# Designing a nanobody against a bacterial response regulatory domain-containing protein

The target, a bacterial response regulatory domain-containing protein: MDKAILCVDDEKSILDSLKGQLKRNLGHDFIIEQAEDAKEAMEVLEELMLEQDIQVVVIVSDWLMPDIKGDEFLTEVHARWPGIKKILLTGHANVDAVQRLTNNDSLYAMLQKPWQEDELINTIQSGL

The starting nanobody binder, numbered sequentially like the target: EVQLVESGGGLVQAGGSLRLSCVASGINIGNLVTAWYRQPPGNERDWVATIVSVVTLYADSVKGRFTVSRDNAKNTLYLQMNSLEPEDTATYYCWDRPNQIWGQGTLVTVSS

Backbone model:
């Protein structure tokens, strides 16, 4: 069964950086997919997991997105697919979002922007 | 294998301080959601504090008195407990949320 990592961020430069770092380190073992907002991310998740039988194992998602906030998105993903490791990537610490995600057990880890490539890879690998 | 080992508990008088440590091995806890819980004698485990990245969260009963922190170089989670009260008497556990692993616990007894 093929496995995937999904990156969600409304900034193209962030997605390009995430995809590049992940492909370089993990691309042999994982498909690296991306989405620019929560609606697209949910469509990608459904296509990969329900239609193509590809297991999404990790999501790296920004907190602030145009359509819904990242904590709302990750909470919804957790309700449907609790086995996916959910990582929040954010430019600002948000106590309320972290509290909500930890209260409902949706969060695996959190990284701050800007991040180091090895920090990202190590965090993801600890969950695999 | 992943292990969490707590230490630093003991007997302390009310108003005193203790610093608990939780050393993790087999996993890098640096950016993971990790927490302290406590179990008072004869009661259920209660949440005390959580740290993820730079964010810290506290139960209302310990806010302002306890501080959770992490030393990533030592892969160690800390709980600094100040202004201890007899109601803080409990076995304190660290918890690695993602792997759902508990430590063995360290006993804190606060005498009046």
């Amino acid at each position: 069964m093929d496995k995937a990592i999904l990156c969600v961020d409304d900034e193209k430069s962030i997605l390009d950086s995430l995809k590049g770092q992940l492909k370089r380190n993990l691309g042999h073992d994982f498909i690296i997919e991306q989405a620019e907002d929560a609606k697209e991310a949910m469509e990608v998740l459904e296509e990969l997991m329900l239609e193509q039988d590809i297991q999404v194992v990790v999501i790296v998602s920004d907190w602030l997105m145009p359509d819904i906030k990242g904590d709302e998105f990750l909470t919804e993903v957790h309700a449907r697919w609790p086995g996916i490791k959910k990582i929040l990537l954010t430019g600002h610490a948000n106590v309320d979002a972290v509290q909500r995600l930890t209260n409902n057990d949706s969060l695996y880890a959190m990284l701050q922007k800007p991040w180091q490539e090895d920090e990202l890879i190590n965090t993801i690998q600890s969950g695999l | 294998e992943v292990q969490l080992v707590e230490s630093g508990g003991g007997l302390v008088q009310a108003g005193g301080s203790l610093r608990l440590s939780c050393v993790a091995s087999g996993i890098n806890i640096g950016n993971l959601v990790t927490a302290w819980y406590r179990q008072p004698p004869g009661n259920e485990r209660d949440w005390v504090a959580t740290i993820v990245s730079v964010v810290t969260l506290y139960a209302d009963s310990v806010k302002g008195r306890f501080t959770v922190s992490r030393d990533n170089a030592k892969n160690t989670l800390y709980l600094q407990m100040n202004s201890l009260e007899p109601e803080d008497t409990a076995t304190y556990y660290c918890w690695d949320r993602p792997n759902q692993i508990w430590g063995q616990g360290t006993l804190v007894t606060v005498s009046s």

All structures and changes in binding described here are computed predictions, with no measurement to confirm them.

## CDR1 and CDR2 along the target's strand

The first variant makes two swaps in the binder, L32R and S53Y. L32 in CDR1 rests against target Y108, and S53 in CDR2 against target M110. The result is a large predicted loss. No reliable binding pose emerges, perhaps because arginine brings charge to a nonpolar contact or tyrosine needs more room than serine leaves.

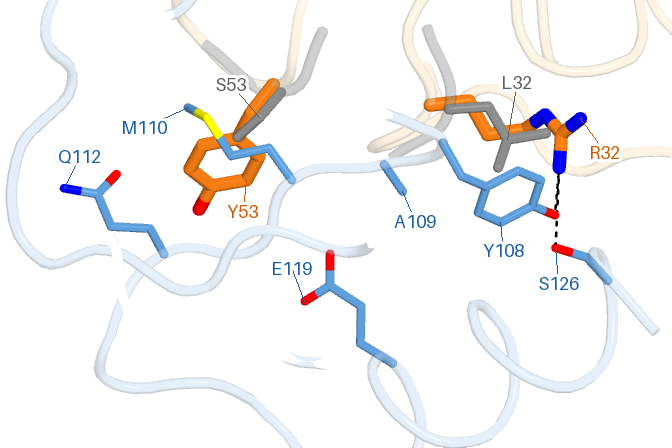
L32R and S53Y near target Y108 and M110, with old side chains gray, new ones orange and target residues blue. Only one of the repeated predictions is pictured each time, with dashes for its possible hydrogen bonds; some don't hold up in repeat predictions, and the text doesn't count them.

V52L, V54Y and R97F come together. Binder V52 touches target A109 and M110, V54 touches target Q112, and R97 forms a salt bridge and a backbone hydrogen bond with target D105. Predicted binding falls sharply, and the complex cannot be modelled with confidence. Crowding in CDR2 is plausible, but no swap can be singled out.

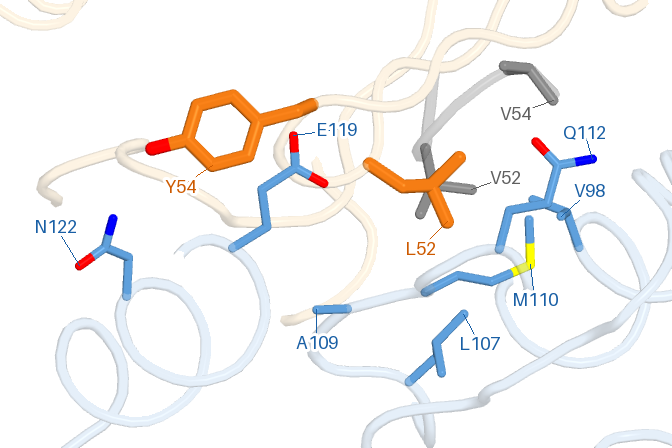
V52L and V54Y with target A109, M110 and Q112.

The next variant combines N31P, L32G and L57V. Binder N31 hydrogen-bonds to the target's M110 backbone and to E119 and T123; L32 meets target Y108, and L57 target Q99. A large loss is predicted, with no dependable pose. Proline lacks a backbone NH and glycine has no side chain, so either could unsettle CDR1.

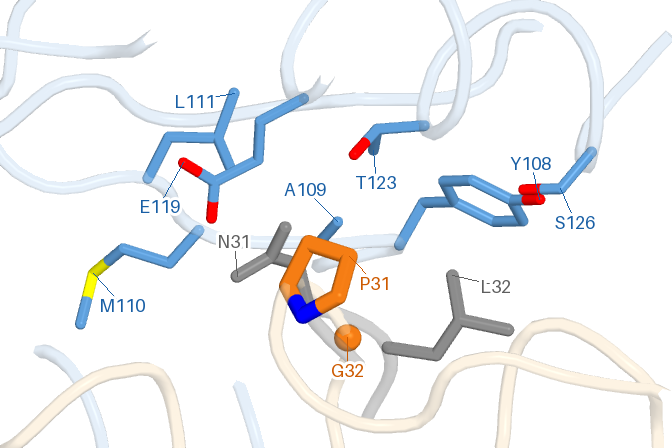
N31P and L32G with target Y108, M110, E119 and T123.

L32I alone changes the leucine lying against target Y108. This brings a predicted gain, and the variant becomes the best design so far. Isoleucine touches the same tyrosine, so the contacts do not explain the difference. Its branching next to the backbone may favor an extended chain beside the target's strand.

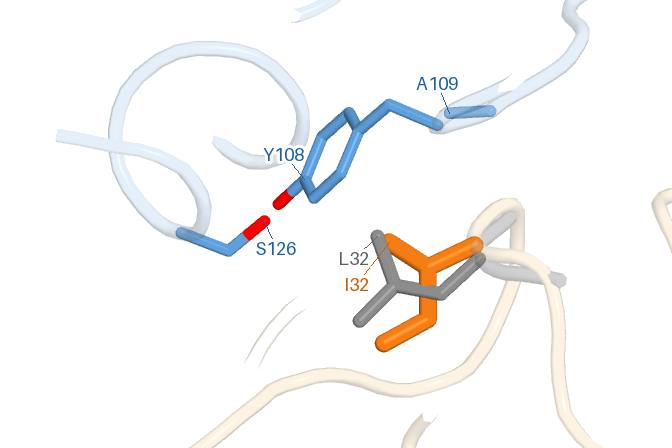
L32I beside target Y108 and A109.

I32H, L57Y and R97N replace the binder residues facing target Y108, Q99 and D105, respectively. The outcome is a large predicted loss. The pose is uncertain, leaving a more polar residue at 32, extra bulk at 57 and the missing charge at 97 as possible causes.

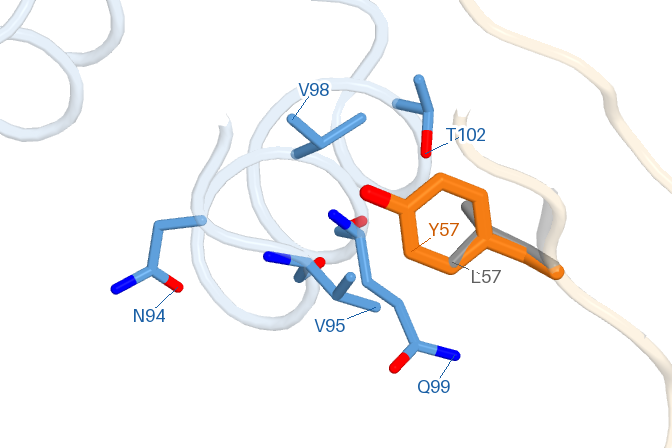
L57Y laid onto the earlier design's pose, near target V95, V98, Q99 and T102.

V52I enlarges a binder valine that, in the best design so far, nestles against target L107, A109 and M110. It gives a predicted loss and no trustworthy pose. Isoleucine is just one carbon larger and equally nonpolar, which suggests a tight space.

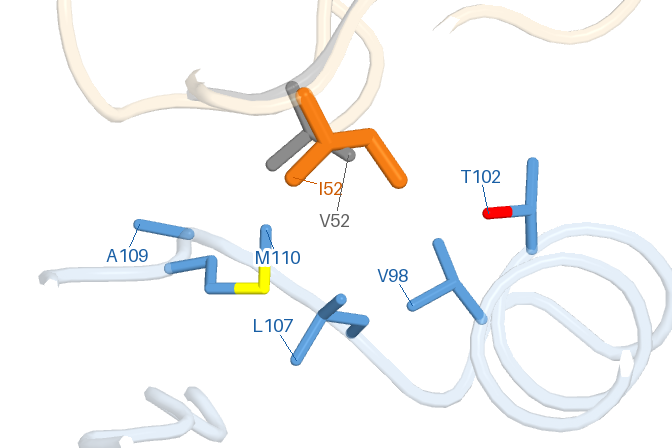
V52I among target L107, A109 and M110.

S53T and L57N alter the binder's contacts with target M110 and Q99. Together they produce a large predicted loss. The binder's placement is unclear; threonine's extra methyl may crowd the strand, or asparagine may be a poor substitute for leucine's nonpolar surface.

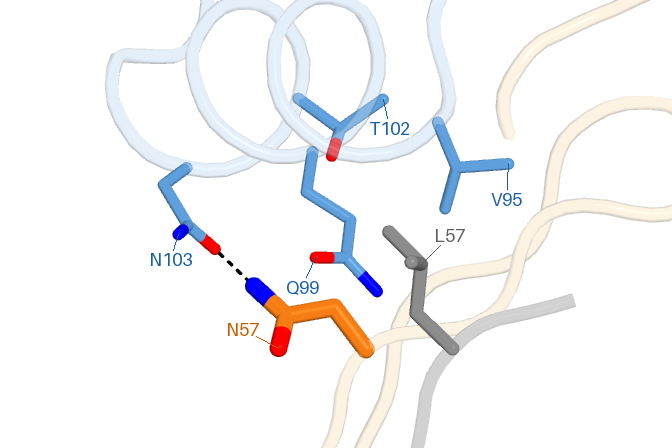
L57N near target V95, Q99 and T102.

## The polar contacts and their neighbors

N31M is paired with R97H. Binder N31 hydrogen-bonds to target M110, E119 and T123, while R97 holds the salt bridge to target D105. The pair gives a predicted loss.

M31 keeps the backbone bond to target M110 and touches L111, E119 and T123, but the other hydrogen bonds disappear. H97 trades the salt bridge for a hydrogen bond to D105. Elsewhere, binder V55 reaches target A93, while binder I27 and V52 lose target S126 and L107. Weaker polar pairing is a likely cause, though neither swap is isolated.

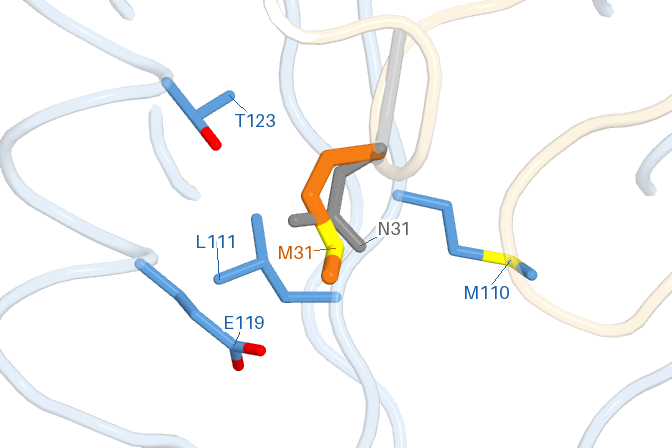
N31M with target M110, L111, E119 and T123.

Another variant carries N31D, V54H and P98S. Binder N31 bonds to target E119 and T123, V54 touches target Q112, and P98 lies against target Y108 with a backbone hydrogen bond to target K85. The predicted loss is large, and no pose is convincing. Aspartate would put negative charge beside E119, although the other swaps may also contribute.

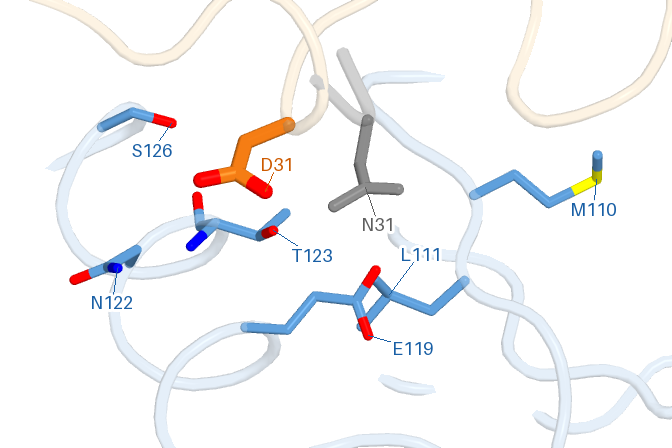
N31D laid onto the earlier design's pose, near target E119 and T123.

R97N, now alone, removes the arginine paired with target D105. Predicted binding is essentially unchanged, and arginine stays. Asparagine only grazes target D105, L107 and Y108, so the salt bridge appears dispensable. The earlier loss involving R97N therefore probably owes more to I32H or L57Y.

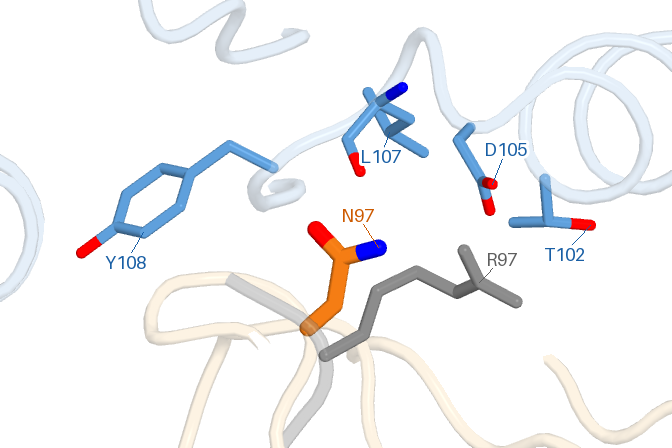
R97N near target D105, L107 and Y108.

V33W comes with V54Y and L57H. Binder V33 touches target T102 and L107 and pairs backbone to backbone with Y108; V54 and L57 meet target Q112 and Q99. A large predicted loss follows. No reliable pose is found, and rings may simply be too bulky for one or more of these sites.

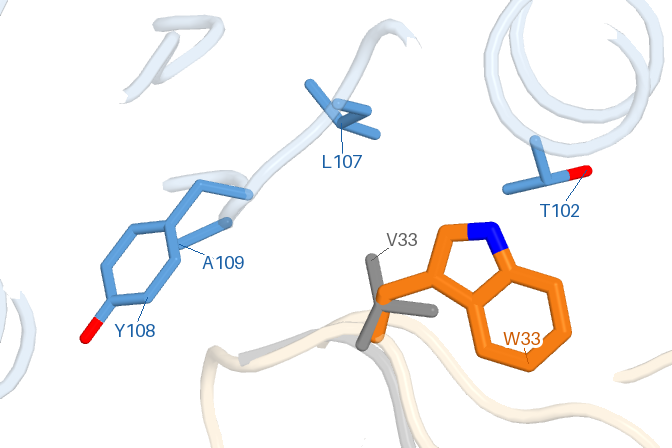
V33W with target T102, L107 and Y108.

S53H, R97Y and P98K change the binder residues at target M110, at D105, and at Y108 and K85, respectively. This amounts to a large predicted loss, with the pose unresolved. Histidine may crowd M110, or the new lysine may repel target K85.

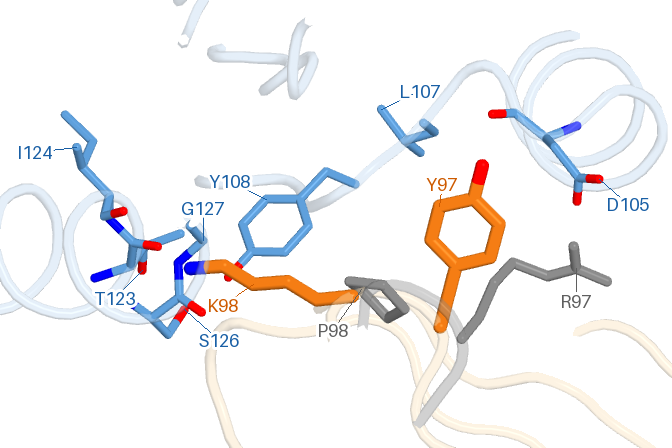
R97Y and P98K laid onto the earlier design's pose, near target D105, L107 and Y108.

I27L and R97K are conservative swaps of binder residues touching target S126 and D105. The prediction shows no real change, so neither is kept. L27 only brushes S126, while K97 preserves the salt bridge and adds a hydrogen bond to the target's T102 backbone. Lysine seems an adequate stand-in for arginine.

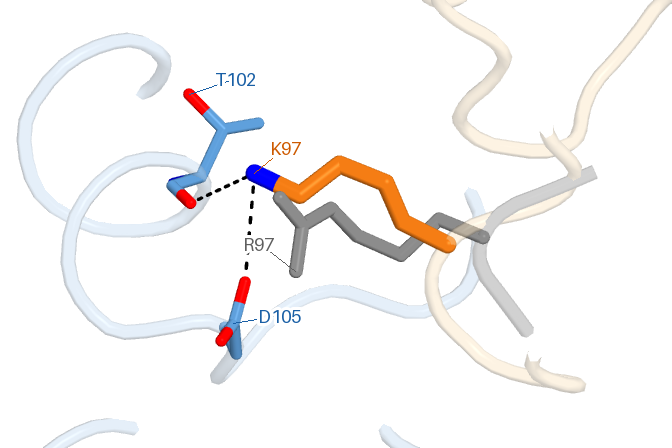
R97K with target T102 and D105.

## Around target Y108 and E119

N31G, I32M and V52D replace the binder's hydrogen-bonding partner for target E119 and T123, its contact with Y108, and its valine against L107, A109 and M110. The calculation predicts a large loss and cannot place the binder securely. Burying aspartate among nonpolar residues is probably costly, and glycine gives up the side-chain hydrogen bonds.

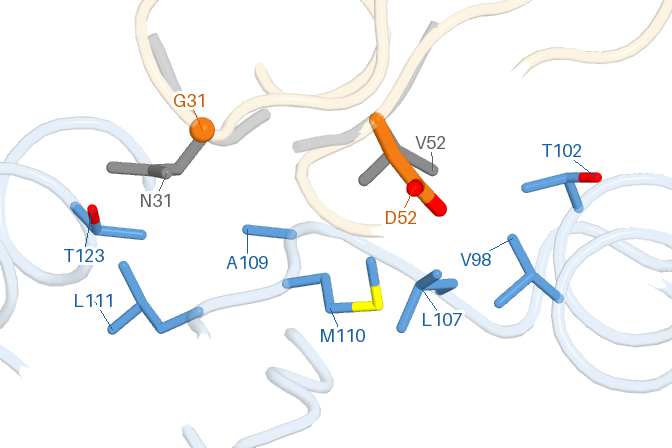
N31G and V52D laid onto the earlier design's pose, near target L107, A109, M110 and T123.

G30Q is combined with R97K. Binder G30 has no steady target contact, and R97 pairs with target D105. There is a predicted gain, and both swaps join L32I in the best design so far. Q30 makes only glancing contact with target E119, and K97 keeps the salt bridge. R97K brought no gain alongside I27L, which hints at a role for Q30, but it is never tested alone and the contacts explain little.

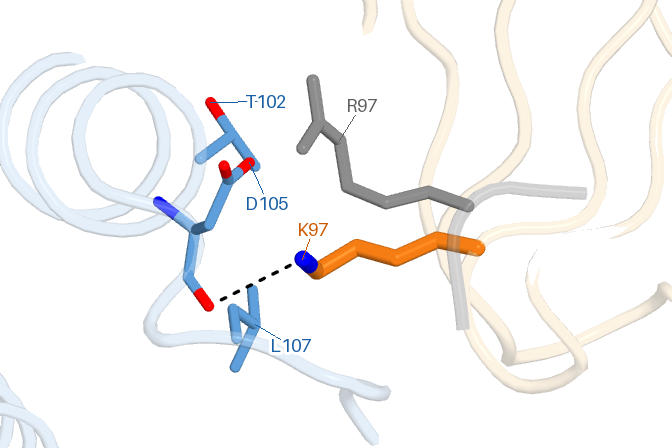
R97K near target T102, D105 and L107.

S53R and L57V change the binder serine against target M110 and the leucine that now touches target V98 and Q99. Here the predicted loss is large, with no credible pose. Arginine may not fit at 53, and valine may fall short of the target's helix.

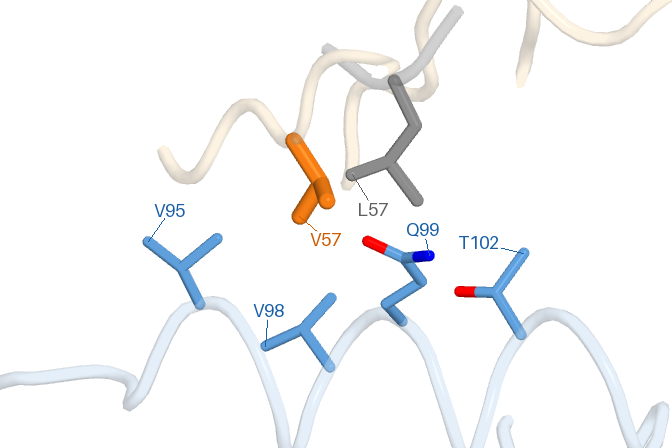
L57V facing target V95, V98, Q99 and T102.

I27L, P98A and Q100E are made together. Binder I27 touches target S126, P98 rests on target Y108, and Q100 has no lasting target contact. The trio earns a predicted gain, and all are carried into the best design so far.

L27 skims S126, A98 keeps the Y108 contact, and binder K97 now leans on Y108 rather than D105, while retaining its salt bridge. E100 sits near the like-charged target D105, which would ordinarily be unfavorable. Replacing proline may let CDR3 settle differently, but the contacts give no clear reason and no swap can take the credit.

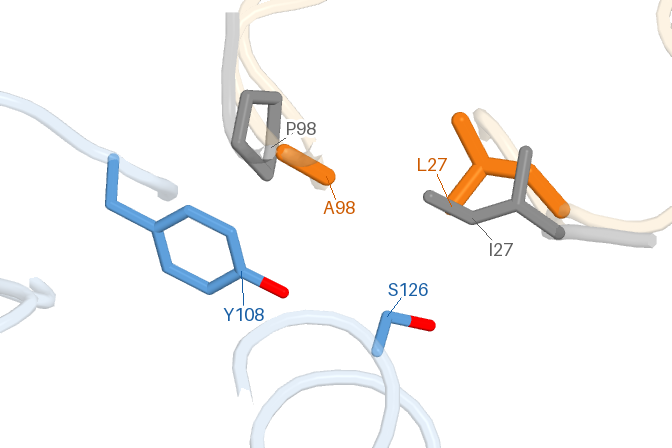
P98A and I27L with target Y108 and S126.

## CDR2 against the target's helix

L57I rearranges a binder side chain that now reaches target V98, Q99 and T102. Predicted binding holds about level, and leucine stays. Isoleucine keeps V98 and Q99 but loses T102, suggesting that a nonpolar side chain of this size matters more than its exact shape.

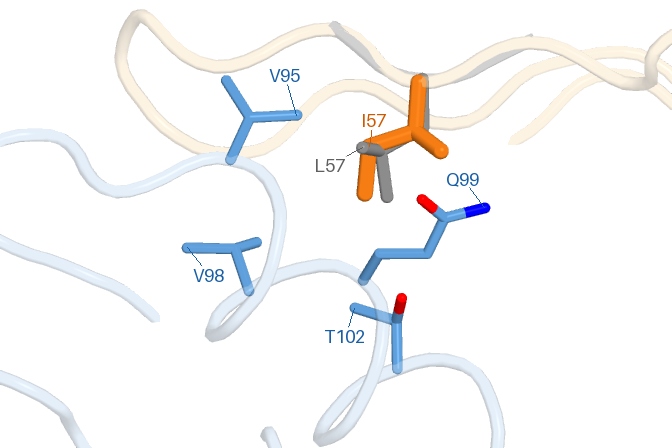
L57I with target V98, Q99 and T102.

V55L lengthens the binder valine set among target V95, V98 and M110. The swap leads to a predicted loss and is dropped. Leucine keeps V98 and M110 but exchanges V95 for A93, so the longer side chain probably sits less well in this nonpolar patch.

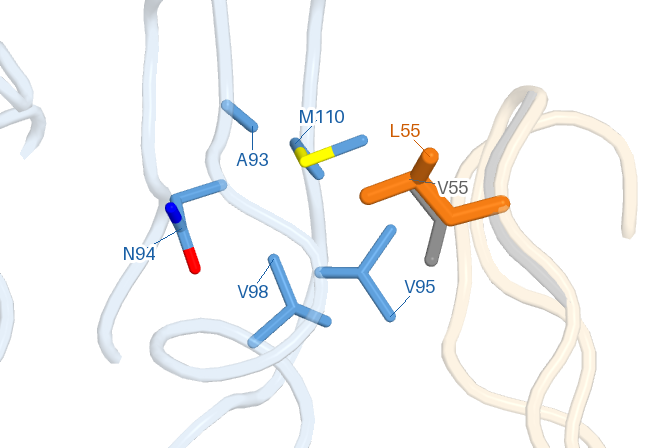
V55L among target A93, V95, V98 and M110.

## What this target wants from a binder

The best design overall carries I27L, G30Q, L32I, R97K, P98A and Q100E. It shows a large predicted gain over the start, with moderate confidence in the modelled interface.

Its sequence: EVQLVESGGGLVQAGGSLRLSCVASGLNIQNIVTAWYRQPPGNERDWVATIVSVVTLYADSVKGRFTVSRDNAKNTLYLQMNSLEPEDTATYYCWDKANEIWGQGTLVTVSS

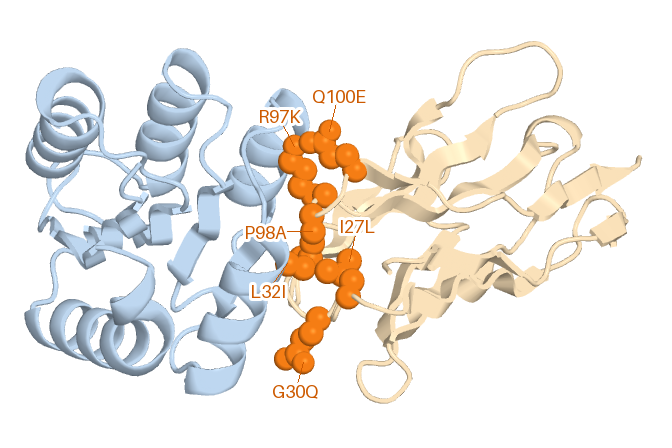
The final complex, with the target pale blue, the binder pale orange and side chains that differ from the start as orange spheres.

The predictions favor a CDR1 that pairs with the target's backbone, binder N31 with M110 and V33 with Y108. Asparagine at 31 also hydrogen-bonds to target E119, and isoleucine at 32 is preferred to leucine against target Y108.

In CDR2, they favor compact side chains: valine at 52 against target A109 and M110, valine at 55 against target V95, V98 and M110, and leucine or isoleucine at 57 along the helix. Binder S53 and V54 are best left in place, though they are only ever changed alongside other residues.

CDR3 appears more forgiving. Binder position 97 accepts arginine, lysine or asparagine opposite target D105, and alanine at 98 maintains contact with target Y108.

The predictions argue against enlarging binder V52 or V55, even by one carbon. Less certainly, because the evidence comes from combined swaps, they also disfavor rings or charges at binder positions 31–33, 52–54 and 57.